Edits to a nanobody modelled against a CHRD domain-containing protein

The nanobody covers a surface of strands and adjoining loops on a CHRD domain-containing protein from a Chitinophagaceae bacterium, where hydrophobic side chains lie among lysines and aspartates. All structures and binding effects described here are computed predictions, and none is an experimental finding.

Target sequence: MSSRLFTPFNIFKSGVIRVLAFASISLSMATGCSKDDQLTLRNEEFPITAVAGSGVSGTVFIAENLDSTFTITVKLNSTVKDTVHIMNIYNSGQSGNADISVKLVDIIGTGSAAIGETKNITQIIQNTGNYESVNYDEVLRNSKTLKVFYSKNQPDSLIAMATVGR

Starting nanobody sequence: QVQLQESGGGLVQAGGSLRLSCAASGSISSFYYTGWYRQAPGKQRELVAVITEDQIYIADSVKGRFTISRDNAKNTVYLQMDSLRPEDTAVYYCNATYVGGIYPDYWGQGTQVTVSS

Backbone model:
Amino acid sequence: MSSRLFTPFNIFKSGVIRVLAFASISLSMATGCSKDDQLTLRNEEFPITAVAGSGVSGTVFIAENLDSTFTITVKLNSTVKDTVHIMNIYNSGQSGNADISVKLVDIIGTGSAAIGETKNITQIIQNTGNYESVNYDEVLRNSKTLKVFYSKNQPDSLIAMATVGR
Amino acid sequence: QVQLQESGGGLVQAGGSLRLSCAASGSISSFYYTGWYRQAPGKQRELVAVITEDQIYIADSVKGRFTISRDNAKNTVYLQMDSLRPEDTAVYYCNATYVGGIYPDYWGQGTQVTVSS
């Protein structure tokens, strides 16, 4: 699962244009050829661990997009029925509203597994409360905490968490 | 800024029907998640139904009696409530959420539904 060194962005010189503009080349796959002209989009995954015996666990994926945005996908292995789970990534170990870096899309709790995808992120809120334009590398630069809460009605009831980034 | 306006509440006899509407205003015309919640006197607000681009979820307490739908052209979400019971008496709130990680949830002011026995 280690992320590989991103192949040089020869996208517009030789590789990147062929990844998505040319359809005949599947470049979303990891390749063994690091000097390939093709763009290799990066991703990282981190485990989401149940808290307080909630039984809610899963995986969060952070994926680079071609346009320098990134996508955060949360897959929960189980959810709590009749809830809407709110999820946030925090700049520090704190959970106050001022510490939210990214508000993630809510996951409808059906009692079964579910996926929530927050696409095409261009900005996060940094520790000072200011919005900052960021890319894949910058969102992963510092360790952050993803937290999953029981419901919009109980937004302080933590049921799962992950450490995201390095 | 988006504002949500509920309508369609009122007094109805048990066994009757109502249709609630939630219309959005402002500069943003689409939602990724929309839902209905209700709060009876002295109780916590509870989920009733949610609609997304891909899914519909109806809470067990109202499954088979309530349906949710969305008209994207009118930027309006509907809750059709059939076979109403006195325990459905509550203030019904519309909720909407955008994807993108930095926008807050939006809530309407609520519309009263009262079901008499």

Residues are numbered sequentially along each chain, without an antibody numbering scheme. Every edit is in the binder, and each variant is built on and compared with the best design so far.

The first variant changes G to V at position 101 in CDR3, where the glycine forms a backbone hydrogen bond with target K103. It is predicted to bind more tightly and becomes the best design so far. The valine lies against target I125 and Y131, while binder I102 leaves Y131. Covering this hydrophobic patch probably outweighs the lost backbone bond.

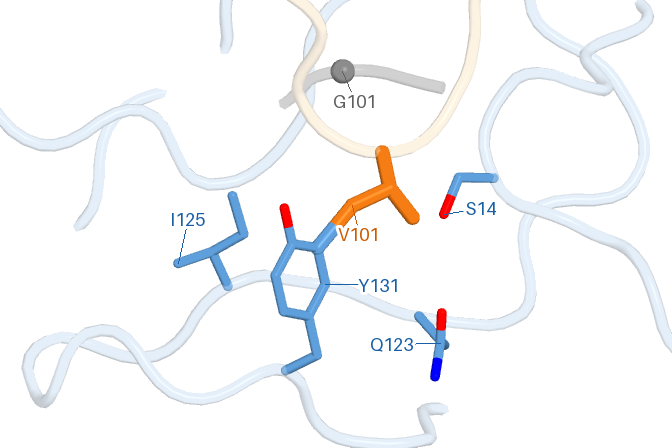
G to V at position 101 near target I125 and Y131, with the old side chain gray, the new one orange and target residues blue. The close-ups each come from a single predicted structure, whose polar contacts are dashed; a bond that most other predictions lack is treated as absent in the text.

The next variant combines Y to Q at position 33 in CDR1 with T to L at 97 and V to A at 99 in CDR3. Y33 contacts target V84, D106 and K152, T97 hydrogen-bonds to K152, and V99 touches V105. Predicted binding is essentially unchanged, and the edits are dropped. In a different pose, Q33 hydrogen-bonds to target D106, L97 meets V105 and A99 has no stable contact. Gains and losses may cancel.

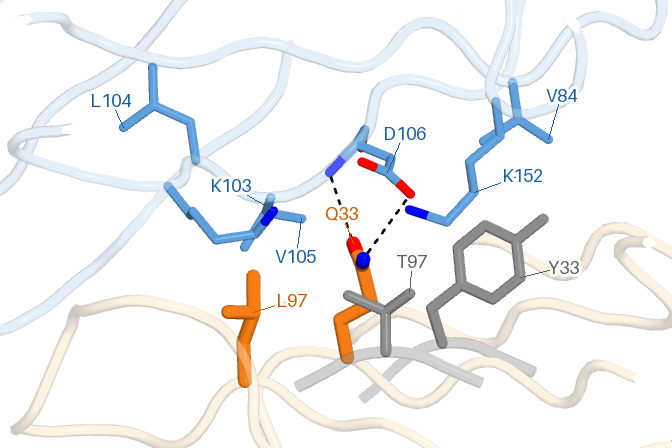
Y to Q at position 33 and T to L at 97, with target V84, V105, D106 and K152.

Binder N95 in CDR3 rests against target K152. Changing N to T at position 95 is computed to be strongly unfavorable and is not kept. The threonine hydrogen-bonds to K152, and binder Y33 gains bonds to target D106 and K152, so the contacts do not explain the decline.

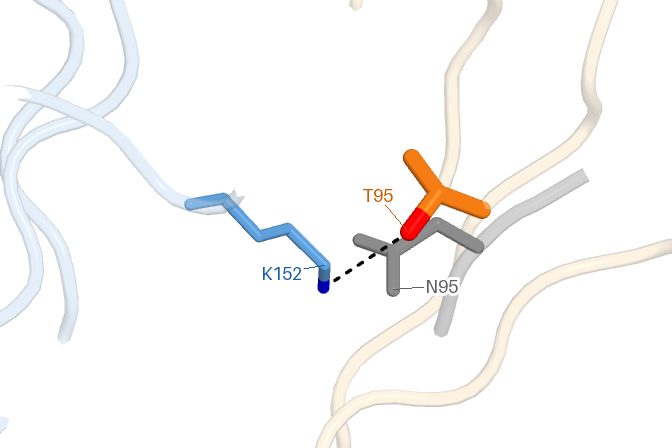
N to T at position 95, with target K152.

An edit of D to F at position 105 replaces a CDR3 residue that forms a salt bridge with target K152. This variant is predicted to bind more weakly and is set aside. The pose shifts, and the ring lies against target I86 and K152. Nonpolar contact apparently fails to make up for the lost charge pair.

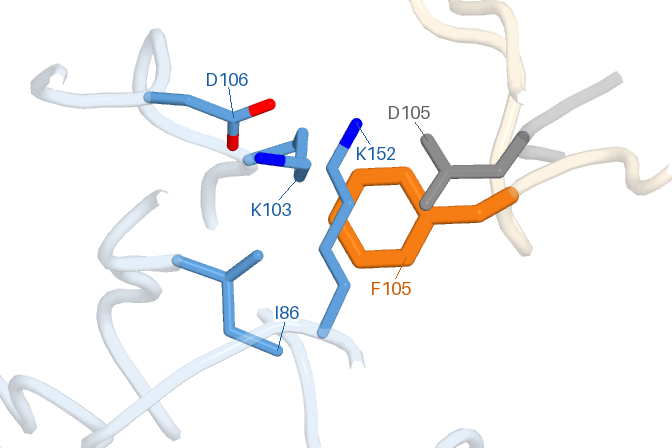
D to F at position 105, with target I86 and K152.

In CDR2, Y57 hydrogen-bonds to target D82 and lies against D82, I108 and T110. With Y to R at position 57, predicted binding is greatly reduced, and the tyrosine stays. The model cannot place this variant with confidence. Arginine could in principle pair with D82, but it probably cannot stand in for a flat ring against I108 and T110.

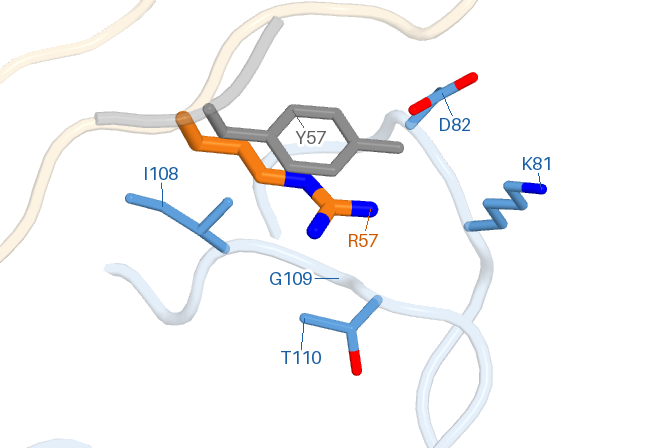
Y to R at position 57, with target D82, I108 and T110.

A CDR3 variant combines N to S at position 95, T to I at 97, G to A at 100 and D to E at 105. N95, T97 and D105 all engage target K152, and G100 grazes K103. The combination is far inferior by the score and is discarded. No reliable pose emerges. Disturbing several partners of K152 together is a plausible cause, though no individual edit can be blamed.

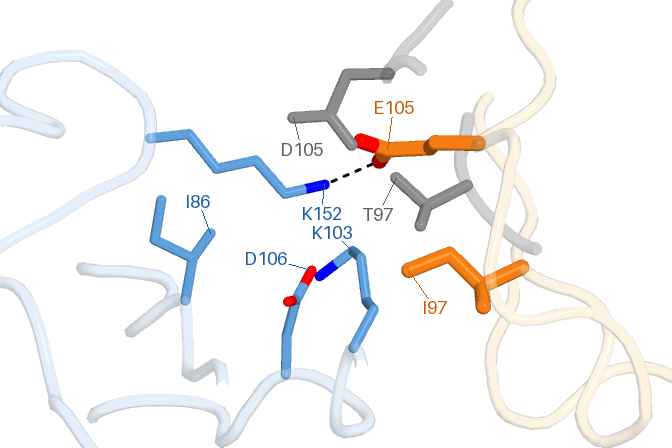
D to E at position 105 and T to I at 97, with target K103, D106 and K152.

Changing Y to F at position 32 removes the hydroxyl from a CDR1 residue that touches target V105. Predicted binding stays about level, and the edit is not adopted. Phenylalanine keeps the V105 contact, suggesting that the hydroxyl adds little. Elsewhere, binder I102 regains target Y131 and binder Y37 loses K152.

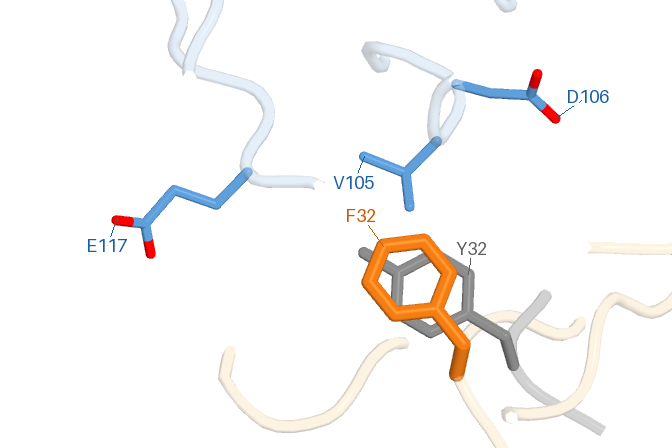
Y to F at position 32, with target V105 and D106.

The edit I to Y at position 102 alters a CDR3 residue in contact with target I100 and I125. It makes little difference to predicted binding, so isoleucine remains. The tyrosine only brushes target K103 and Y131, which suggests that the isoleucine's contacts are not essential.

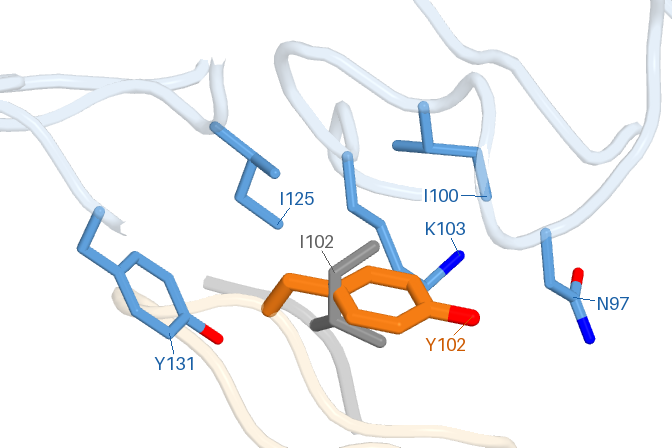
I to Y at position 102, with target I100, K103, I125 and Y131.

Another variant changes Y to T at position 33, where the ring meets target V84, D106 and K152. Predicted binding is improved, and this becomes the best design so far. T33 sits against target D106 and hydrogen-bonds to it. Binder V50 also reaches target V84, while binder Y57 and T97 gain hydrogen bonds to K81 and D106, respectively. The smaller side chain may let its neighbors settle closer to the target.

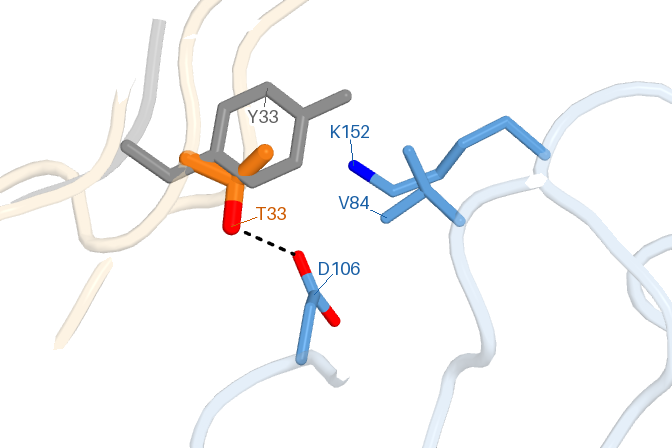
Y to T at position 33, with target V84, D106 and K152.

Next, Y to D at position 32 accompanies E to D at 53 and D to V at 54. Y32 touches target V105, whereas the two CDR2 residues have no lasting target contact. The variant is superior by the score, and all three edits are carried forward. D32 retains V105 and hydrogen-bonds to the backbone of target D106, despite the like charge of that residue. D53 and V54 make no stable contact, binder P104 gains target K103, and binder I102 loses target I100. The new hydrogen bond may help, but no edit is isolated.

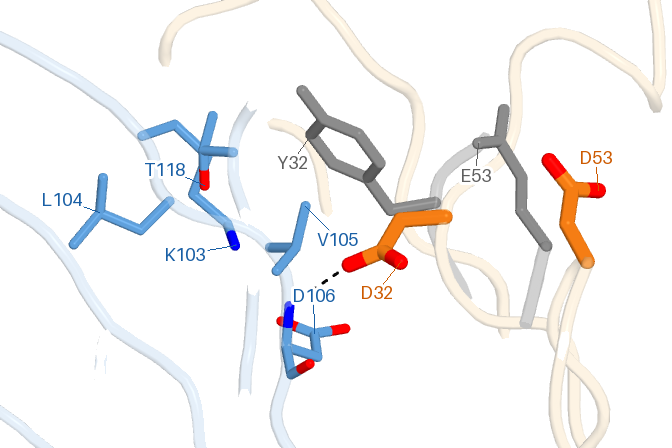
Y to D at position 32 and E to D at 53, with target V105 and D106.

A further variant makes T to Q at position 33, I to P at 58, T to Y at 97 and I to R at 102. T33 hydrogen-bonds to target D106, T97 bonds to D106 and K152, I102 touches I125, and I58 has no steady partner. It is predicted to bind much more weakly and is dropped. In a shifted pose, R102 bonds to the backbone of target N97, A98, I100 and Q126, and Y97 to that of D106. Q33 only skims the surface, P58 stays out of contact, and D32 loses its hydrogen bond. The weakened CDR1 contacts may contribute, as may proline's constraint on the backbone.

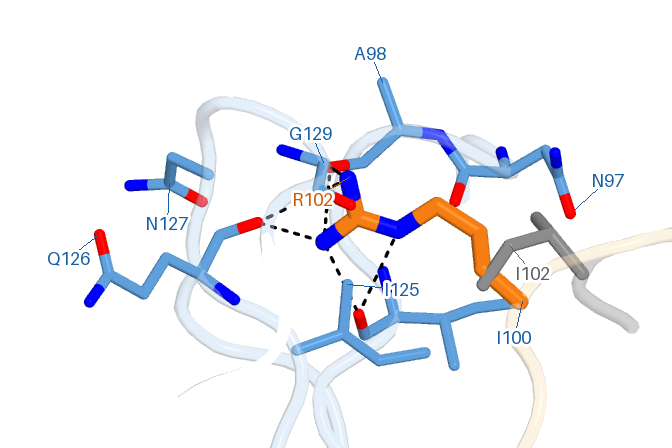
I to R at position 102, with target N97, A98, I100 and Q126.

V to A at position 99 is then tested alone, at a point where the valine has no persistent target contact. The edit is computed to be unfavorable and is not retained. Alanine reaches target V105 and binder G100 forms a backbone bond with K103, but the pose shifts and binder D32 and T33 lose their hydrogen bonds to D106. In this setting the exchange appears to be a poor one.

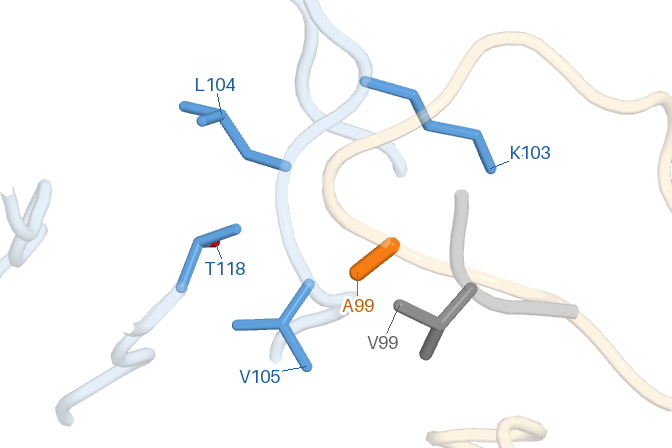
V to A at position 99, with target K103, L104 and V105.

The following variant joins Y to F at position 57, N to S at 95, G to A at 100 and Y to F at 103. Y57 hydrogen-bonds to target K81 and D82, N95 bonds to K152, G100 grazes Y131, and Y103 lacks a stable contact. Predicted binding is sharply reduced, and none of the edits is kept. F57 still touches target D82 and I108 but loses the hydrogen bonds and T110. S95 bonds to K152, the A100 backbone bonds to Y131, and F103 remains free. The pose shifts and the CDR1 bonds to D106 disappear. The missing hydroxyl at 57 is one possible cause among several.

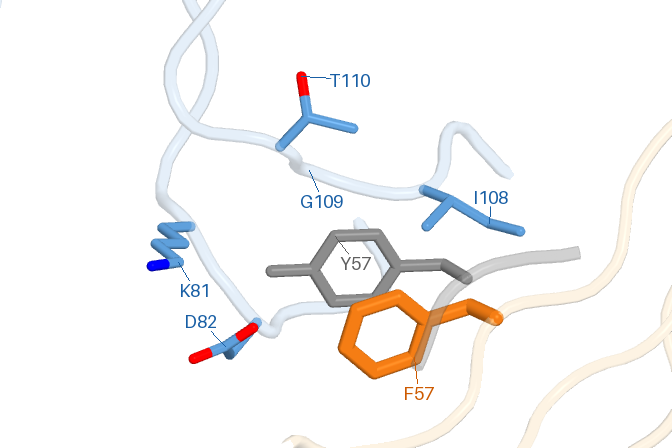
Y to F at position 57, with target K81, D82, I108 and T110.

T to L at position 34 in CDR1 is combined with T to Y at 97 and V to A at 99. Of the old residues, only T97 steadily engages the target, bonding to D106 and K152. This variant is far inferior by the score and is set aside. In a shifted pose, Y97 lies along target K103 to D106 and bonds to the L104 backbone, while A99 meets L104 and V105. The CDR1 bonds to D106 are lost. L34 has no stable target contact, so any effect of its bulk is probably indirect.

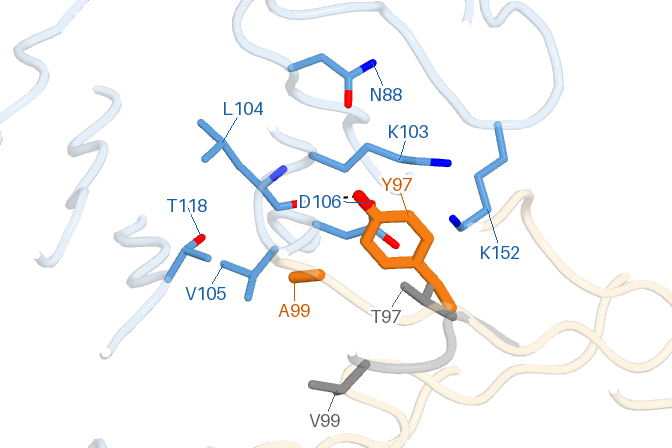
T to Y at position 97 and V to A at 99, with target K103, L104, V105 and D106.

T to Y at position 97 and V to A at 99 are also paired with Y to R at 98 and P to G at 104. T97 bonds to target D106 and K152, P104 touches K103, and Y98 and V99 have no steady partners. The variant is predicted to bind more tightly and becomes the best design so far. The pose shifts, with Y97 again bonding to the target L104 backbone and A99 meeting L104 and V105. Binder G100 gains a backbone bond with target K103, binder V101 reaches target V102, and the CDR1 bonds to D106 are again lost. R98 and G104 make no stable contact. The contrast with the preceding variant suggests that they help CDR3 adopt a suitable shape, that L34 is harmful, or both.

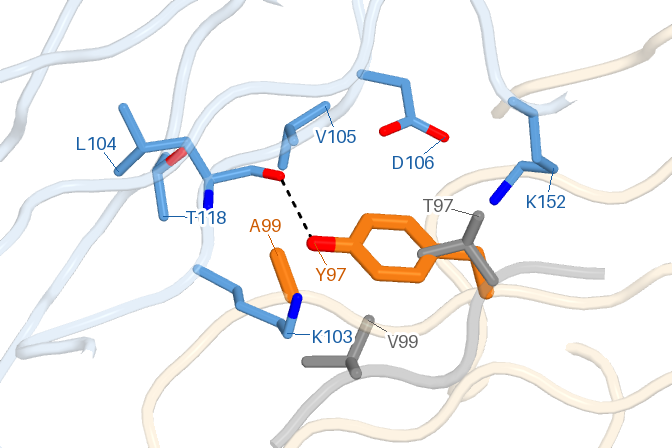
T to Y at position 97 and V to A at 99, with target K103, L104, V105 and D106.

Binder Q55 in CDR2 contacts target I108. With Q to L at position 55, predicted binding is about the same, and glutamine is retained. Leucine also touches I108, so added hydrophobicity seems to offer little here.

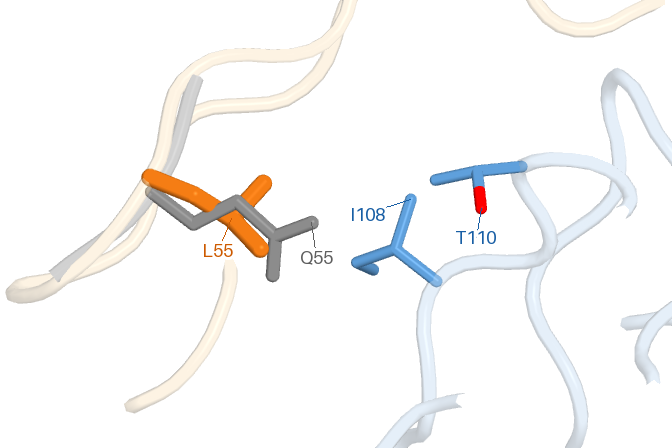
Q to L at position 55, with target I108 and T110.

The best design overall carries D32, T33, D53, V54, Y97, R98, A99, V101 and G104. It is predicted to bind far more tightly than the starting nanobody, and its interface is modelled with confidence.

Final nanobody sequence: QVQLQESGGGLVQAGGSLRLSCAASGSISSFDTTGWYRQAPGKQRELVAVITDVQIYIADSVKGRFTISRDNAKNTVYLQMDSLRPEDTAVYYCNAYRAGVIYGDYWGQGTQVTVSS

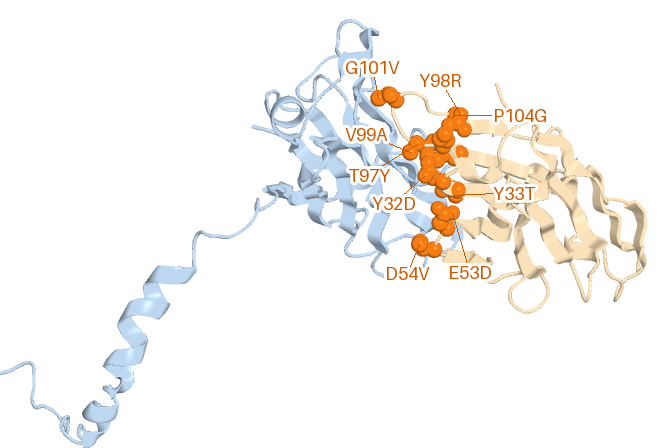
The final complex, with the target pale blue, the binder pale orange and side chains that differ from the start as orange spheres.

The predictions favor a binder that holds both charged and hydrophobic parts of this surface. Tyrosine at binder position 57 bonds to target D82 while covering I108 and T110, supported by framework L47 on target D82 to V84 and D60 paired with K81. Target K152 is best met by asparagine at binder position 95 and aspartate at 105, flanked by framework Y37 and W107. A small hydrophobic side chain, valine, at 101 suits the patch around target I125, and threonine is preferred to tyrosine at 33. Tyrosine at 97 and alanine at 99 fit along target K103 to D106, but are favored only in the variant that also has R98 and G104. Binder positions 32, 55 and 102 tolerate some change. The predictions argue against arginine at 57, threonine at 95, phenylalanine at 105 and alanine at 99 on its own, and against judging an edit by its new contacts alone.